How does a small protein grip a surface where oily side chains and charged ones lie side by side? The site here spans a helix, neighbouring strands and their loops, and it mixes isoleucine, leucine, valine and tyrosine with acidic residues. A binder has to cover the nonpolar parts while leaving the charges either a partner or access to water. The target is an oxidoreductase from Fusarium, possibly just one domain of it, and the binder is a nanobody.

Target sequence: MSIFNGVALITGAASGIGRETAISFAREGCLRLILVDRDADKLKDTEKTINEMSKNREIQVIAIPTDISKEKDIENLYSTAVEKFGRIDYVVNGAG

Starting nanobody: QVQLQESGGGLVQPGGSLRLSCAASGSTFLIFFVGWYRQPPGKQREWVATIMPVDLAFYADSVKGRFAISRDNAKNTVYLQMNDLKPEDTAVYYCNAKLRGSSSWGQGTQVTVSS

A model of the two together, with the target as the first chain:
């Protein structure tokens, strides 16, 4: 199975390596992306960047602001991911 | 419908280690959001760690760096490795499995950290 047929979840996606990894996944053809970081504004910027660079592809990107030290945020992350995509196939931990 | 059985609790000295197990029956863990919770004496139940259906794990600040949650899908079991145990880790530890709004709890296993 191609690694780009699935759903990728990238933590730390608001900046640094996590942001660049998210952009690289989109560039290489991953069509379903979950972006996770506690900085909601920067996370939205990453989402916007991916949507702009991928306008002619049917990419689905969701940004889920999450404080990974808080259970409620983790539960929301999981429930939102399952509601949108039904699965998670690849995980990249971009958070320090 | 999933039934959970915790095990591995006991009495341990400060600085010691224990590994808790949460074994599932009646259904497979493959698609469940699984967490460990604990209830210290006289306190409310608090979250400890969670593992998603993939190998992505999250921890409460109080245990990060000391505890590790993992899953073995072949054995239908989730583990909590607890290292560098402290007296404040004393609690009944519960396993919880969630799927599509449904939630199942185990009976709990007692962990006591005492000299």
């Amino acid at each position: 199975m191609s690694i780009f047929n699935g759903v990728a979840l990238i933590t730390g996606a608001a900046s640094g390596i996590g942001r660049e990894t998210a952009i690289s996944f989109a560039r290489e053809g991953c069509l379903r992306l979950i972006l996770v970081d506690r900085d909601a504004d920067k996370l939205k910027d990453t989402e916007k960047t991916i949507n702009e660079m991928s306008k002619n592809r049917e990419i689905q990107v969701i940004a889920i602001p999450t404080d990974i030290s808080k259970e409620k945020d983790i539960e929301n992350l999981y429930s939102t991911a399952v509601e949108k995509f039904g699965r998670i196939d690849y995980v990249v931990n971009g958070a320090g | 419908q999933v039934q959970l059985q915790e095990s591995g609790g006991g009495l341990v000295q400060p600085g010691g280690s224990l590994r808790l197990s949460c074994a599932a029956s009646g259904s497979t863990f493959l698609i469940f959001f699984v967490g460990w919770y604990r209830q210290p004496p006289g306190k409310q139940r608090e979250w400890v760690a969670t593992i998603m259906p993939v190998d992505l794990a999250f921890y409460a600040d109080s245990v990060k760096g000391r505890f590790a949650i993992s899953r073995d899908n072949a054995k239908n079991t989730v583990y909590l490795q607890m290292n560098d145990l402290k007296p404040e880790d004393t609690a009944v530890y519960y396993c919880n499995a969630k799927l599509r709004g449904s939630s199942s709890w185990g009976q709990g296993t007692q962990v006591t950290v005492s000299s």

Every structure here is modelled, and every effect on binding is a computational judgement of that model, with nothing measured. Residues are numbered sequentially along each chain, without an antibody numbering scheme.

At the start, the binder's CDR1 residue F33 lies against I74, E75 and Y78 of the target helix. In CDR2, T50 meets target I74, M52 and P53 meet Y78, F58 covers I68 and I74, and V54 and L56 reach toward the strands. Framework residues Y37 and W47 sit at target E71, and K98 in CDR3 forms a salt bridge with target E75. Each round makes swaps in the template, the best design so far, and is compared with it.

What happens in round 1, with F33Y and F58L? The pair is predicted to be harmful. Both original rings touch target I74, and the variant has no reliable placement, so its new contacts are unknown. One swap adds a hydroxyl and the other removes a ring, and this round cannot separate their effects.

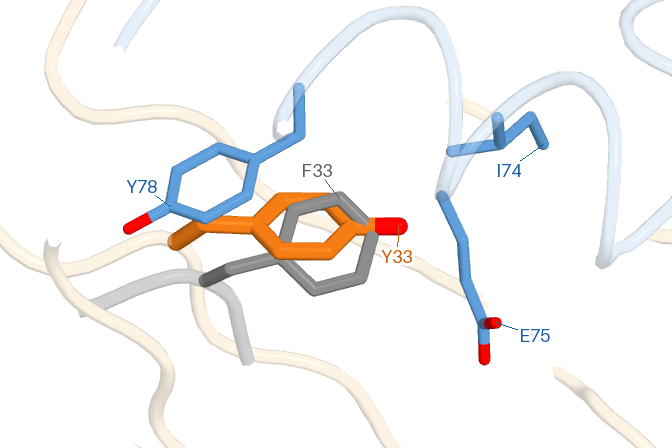
F33Y beside target I74, E75 and Y78, with the old side chain in gray, the new one in orange and target residues in blue. Only one of the repeated predictions is pictured each time, with dashes for its possible hydrogen bonds; the description keeps to bonds found in a majority of the models.

How do I31W and F33D fare in round 2? They underperform in silico. In the template, binder I31 only grazes target Y78, while F33 rests on the helix. The variant settles into no clear binding position. Aspartate would put a negative charge near target E75, a plausible problem, though the bulky tryptophan may also contribute.

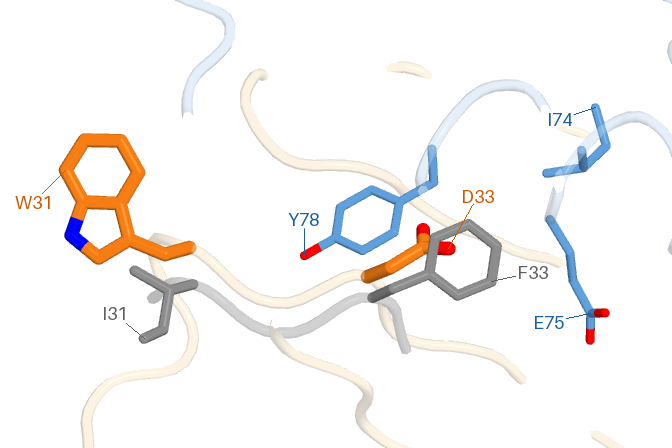
F33D and I31W with target I74, E75 and Y78.

What does F58N do in round 3? It gives a predicted loss. The binder's phenylalanine covers target I68 and I74, and with asparagine the complex becomes uncertain. A small polar amide is probably a poor cover for those isoleucines.

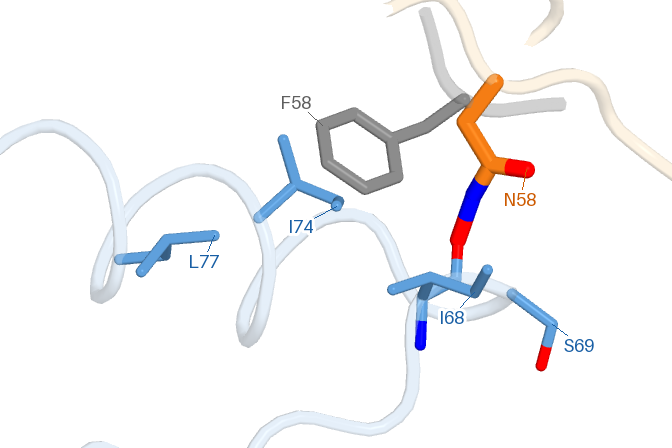
F58N among target I68, S69, I74 and L77.

And F58L alone, in round 4? This variant is expected to be a weaker binder, again without a dependable placement. Leucine is nonpolar, so oiliness alone seems insufficient, and target I68 and I74 may need the reach and flat face of the ring. This swap could also account for round 1, which leaves F33Y unjudged.

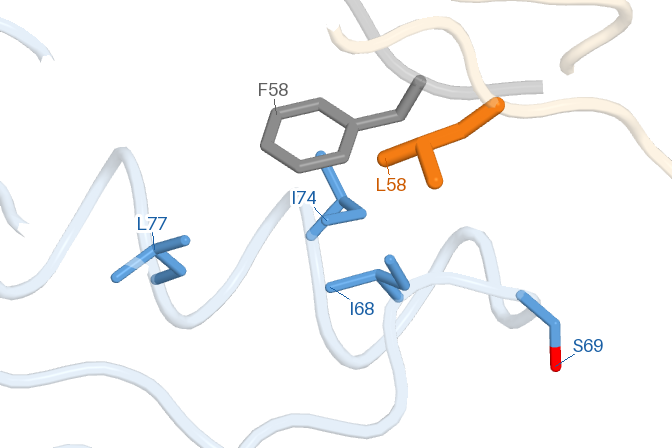
F58L among target I68, S69, I74 and L77.

Where do V54I and K98P lead in round 5? The result is a predicted loss. Binder V54 originally touches target I88 and V91, and K98 pairs with target E75. The variant's position is unresolved. Proline cannot make that salt bridge and constrains the CDR3 backbone, but its effect is entangled with that of the larger side chain at 54.

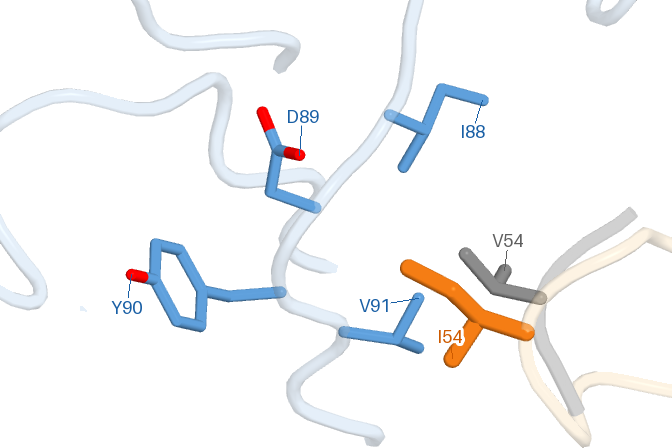
V54I, with the variant laid onto the earlier design's pose, near target I88, D89, Y90 and V91.

What comes of L56F in round 6? It is predicted to be harmless, with no real gain, so the template stays. The binder's leucine touches target L9 and V91, whereas phenylalanine keeps only V91. The strand surface appears to accept a ring here without rewarding it.

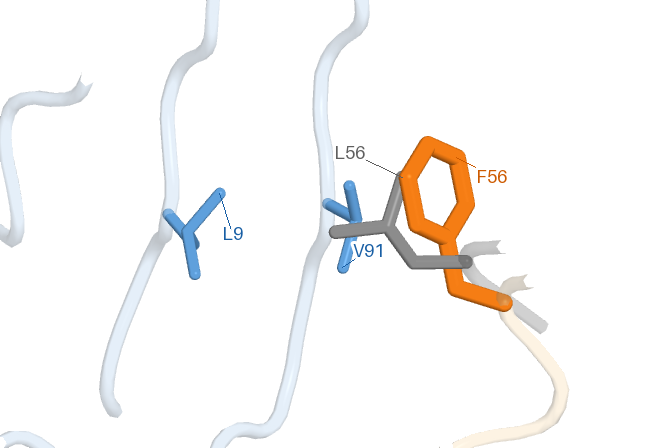
L56F beside target L9 and V91.

How does F33E perform in round 7? It is predicted to be harmful. The ring that lay against target I74, E75 and Y78 is gone, and no trustworthy arrangement emerges. Because this swap comes alone, it shows that position 33 matters in this template. Lost nonpolar contact and repulsion from target E75 are both reasonable explanations.

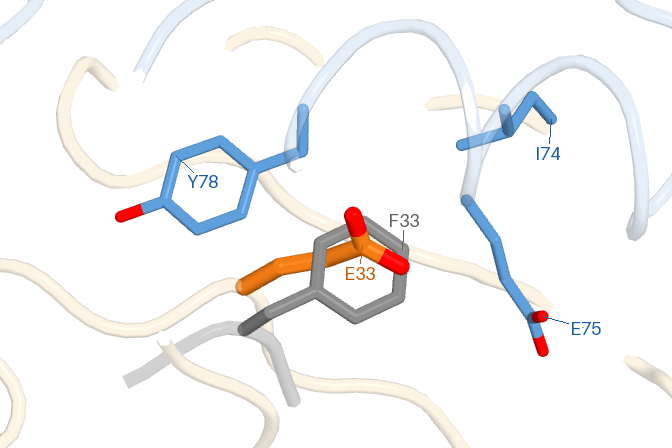
F33E beside target I74, E75 and Y78.

What about S102G in round 8? Predicted binding is about unchanged, and the swap is not kept. This CDR3 serine has no lasting contact with the target. The variant's placement is uncertain, however, so the tie deserves some caution.

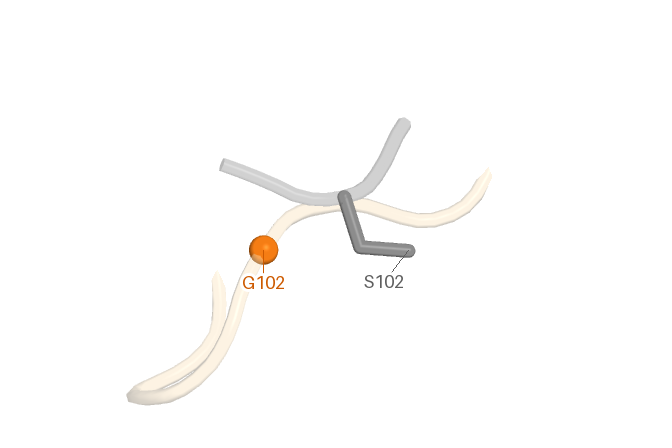
S102G, with no target residue close enough to be drawn.

What follows from F33R and V54L in round 9? The combination underperforms in silico. The original residues touch the target helix and target I88 and V91, respectively, but the variant cannot be placed with confidence. Arginine could in principle pair with target E75, yet it would also bring charge beside target I74. Neither swap can be blamed individually.

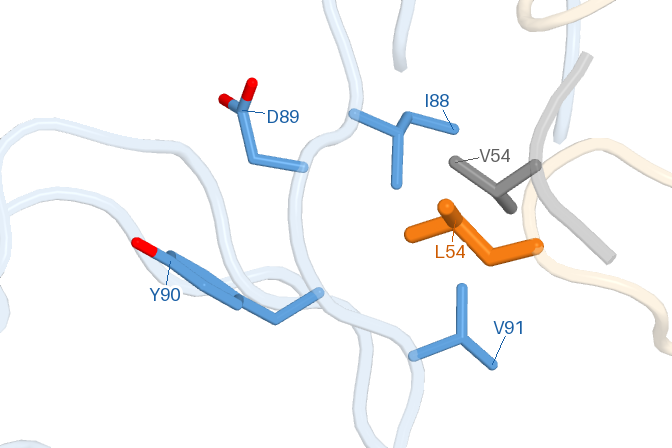
V54L near target I88, D89, Y90 and V91.

How do F32E and M52L turn out in round 10? They bring a large predicted gain, and both enter the template. Binder F32 has no steady target contact, whereas E32 lies against target Y78 and forms a hydrogen bond with it. L52 keeps the contact with Y78 that methionine had. A tyrosine offers both a ring and a hydroxyl, and the binder now has suitable chemistry for each. The new bond is an attractive explanation, though the less flexible leucine may share the credit.

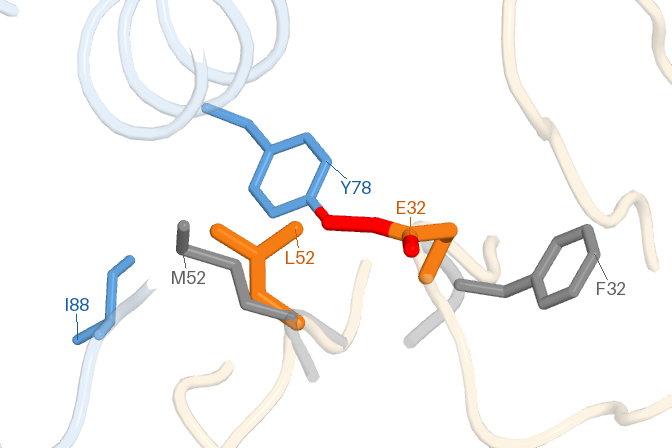
M52L and F32E with target Y78 and I88.

What do F29D and E32F do in round 11? This variant is expected to be a weaker binder. Position 29 makes no steady target contact before or after. The restored F32 touches target Y78 but cannot supply glutamate's hydrogen bond. Binder F33 also loses target I74, and V54 loses target D89. The result fits a useful role for E32, although F29D clouds the test.

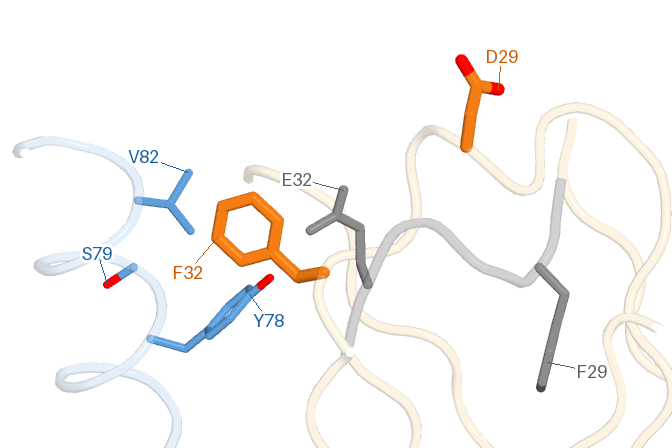
E32F and F29D with target Y78, S79 and V82.

What is the effect of L52D and K98E in round 12? It is a large predicted loss, with no credible binding position. One swap replaces a nonpolar neighbour of target Y78 with a charge. The other turns the partner of target E75 into a like charge, on a helix that also carries E71. Either could be costly.

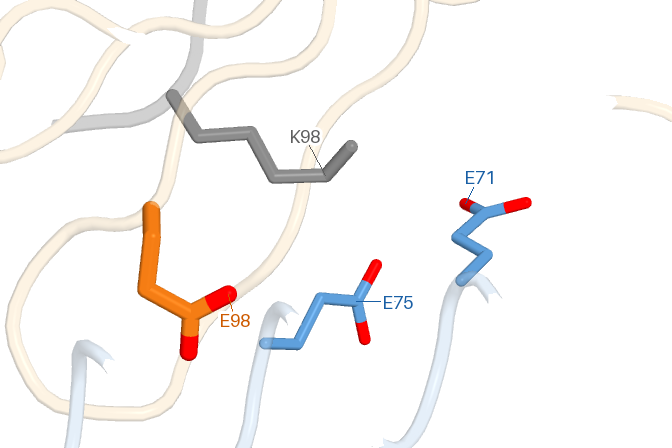
K98E near target E71 and E75.

How does round 13 go, with E32W and F33W? The pair is predicted to be strongly harmful. Binder W33 still touches target I74, E75 and Y78, as phenylalanine did. W32 has no steady contact, so the hydrogen bond to Y78 disappears, and binder V54 slips from target D89. Losing that bond may matter, as in round 11, but the extra bulk at 33 could also fit badly.

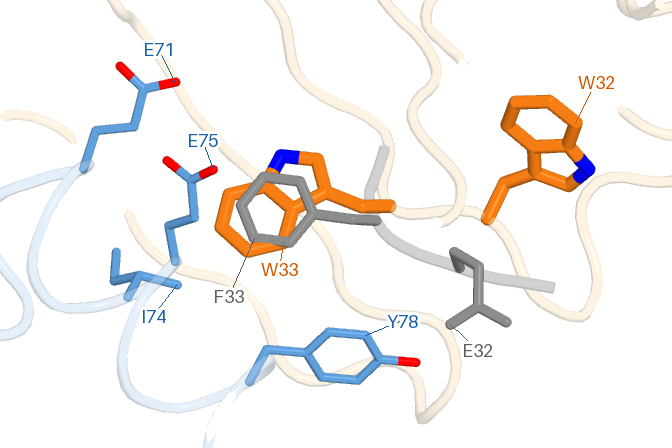
F33W and E32W with target E71, I74, E75 and Y78.

What do V54L and A57P bring in round 14? They outperform the template in silico and are carried forward. Binder V54 touches target I88, D89 and V91, and the longer leucine keeps these while reaching Y90. Position 57 has no steady contact as either residue, and binder L56 lets go of target L9. Leucine may cover the strand better, or proline may steady CDR2. V54L also appeared in round 9, so a swap from a losing pair can still belong in a winning one.

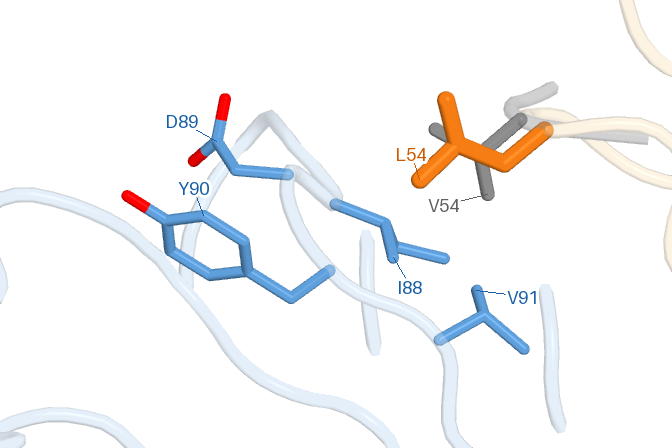
V54L against target I88, D89, Y90 and V91.

What does S102G do on this template, in round 15? It is predicted to make no real difference and is left out. Neither serine nor glycine holds a contact with the target, which agrees with round 8 and suggests this position contributes little.

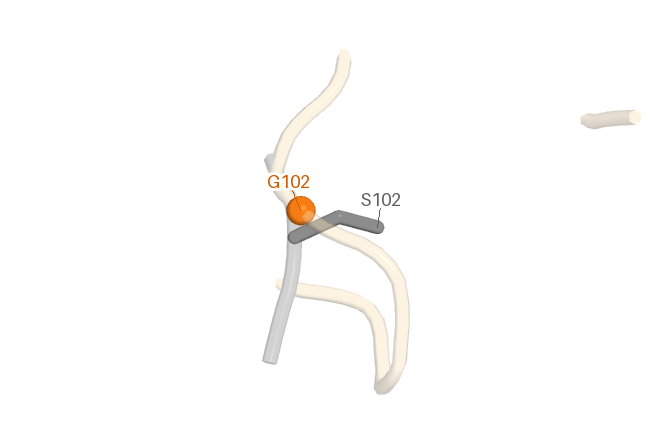
S102G, without any target residue near enough to draw.

How does P53G fare in round 16? It is predicted to be harmful. The binder's proline rests against target Y78, while glycine only brushes target V91, and the nanobody shifts. Binder K98 gains contact with Y78, but E32 loses its hydrogen bond there and L54 leaves target I88 and D89. Proline probably both supplies surface and holds the loop in a shape that positions its neighbours.

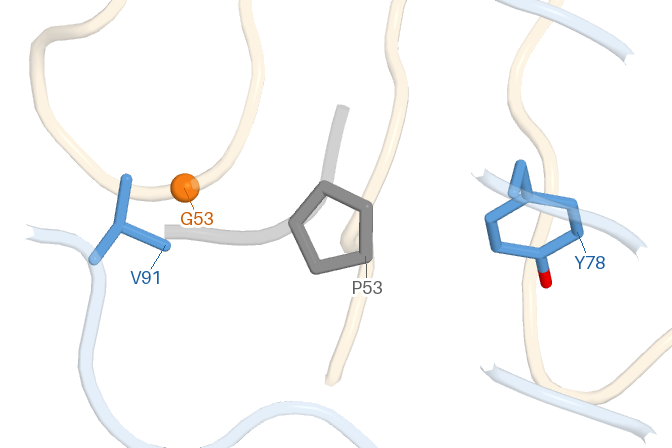
P53G with target Y78 and V91.

What happens with F29S in round 17? It is predicted to be helpful and joins the template. Neither residue has a steady target contact, so direct contacts do not explain the gain. Elsewhere, binder L56 picks up target T11, while F33 and K98 lose touch with target E75. The swap may act indirectly through the shape of CDR1, and those E75 contacts appear dispensable in this setting.

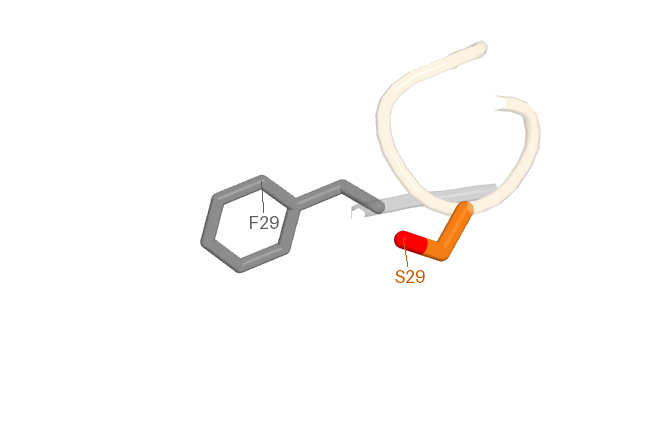
F29S, with no target residue within drawing distance.

Where do L56F and P57M lead in round 18? The variant is expected to be a much weaker binder. L56 touches target T11, V91 and N93, and phenylalanine trades N93 for L9. Binder P57 skims target N93, whereas methionine has no steady contact. Binder F33 regains target E75, but T50 loses target I74. Since L56F was neutral in round 6, suspicion falls on removing the proline, though the template has changed and the ring may now fit less well.

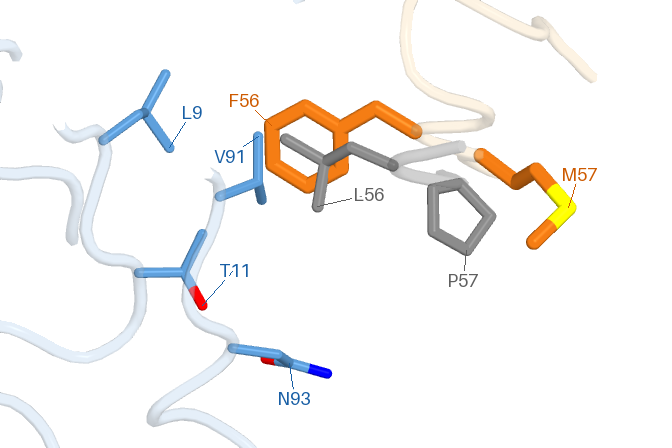
L56F and P57M with target L9, T11, V91 and N93.

What do F33V and P53Y do in round 19? They give a large predicted loss. Binder V33 still touches target Y78, as F33 does, but the tyrosine at 53 meets target I88 instead of Y78, and binder L52 loses target I74. A smaller side chain at 33 and a loop without its proline could each loosen the fit to the helix.

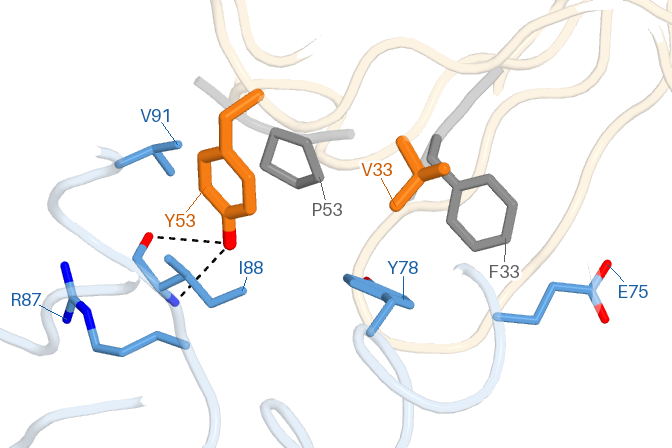
P53Y and F33V with target E75, Y78, R87, I88 and V91.

The best design overall is the template from round 17, carrying F29S, F32E, M52L, V54L and A57P. It is predicted to bind far better than the start, and its interface is modelled with confidence.

Final nanobody: QVQLQESGGGLVQPGGSLRLSCAASGSTSLIEFVGWYRQPPGKQREWVATILPLDLPFYADSVKGRFAISRDNAKNTVYLQMNDLKPEDTAVYYCNAKLRGSSSWGQGTQVTVSS

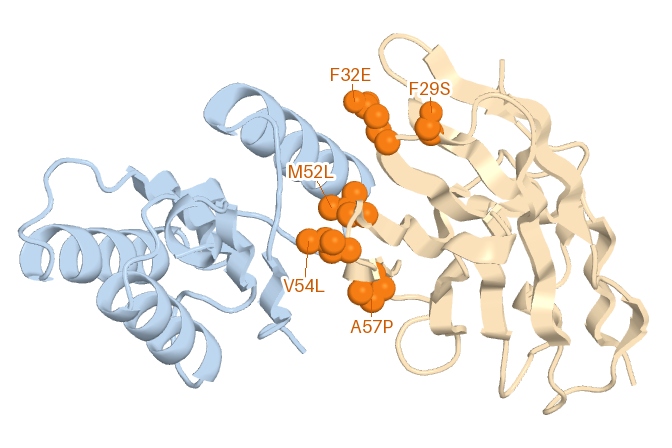
The whole final complex, with the target in pale blue, the binder in pale orange and the side chains that differ from the start as orange spheres.

So what does this target want? The predictions favor surrounding target Y78 with nonpolar side chains, the binder's F33, L52 and P53, together with a hydrogen-bond partner such as E32. They favor phenylalanine at binder position 58 over target I68 and I74, with T50 and L52 also against I74. Toward the strands, they favor leucine at 54 across target I88 to V91 and leucine at 56 against target T11, V91 and N93, followed by proline at 57. Small, polar serine is preferred to phenylalanine at 29. The binder's framework also takes part, though no swap tests it: Y37 hydrogen bonds to target E71, W47 lies along target S69 to E71, and K64 hydrogen bonds to the backbone of target G96.

Single swaps in the binder argue against leucine or asparagine at 58, glutamate at 33 and glycine at 53. Paired swaps argue, less firmly, against aromatic residues at 32, other replacements for F33, acids at 52 and 98, and giving up the proline at 57. Overall, the predictions favor close nonpolar cover from a well-shaped CDR2, with charge placed where it has a partner.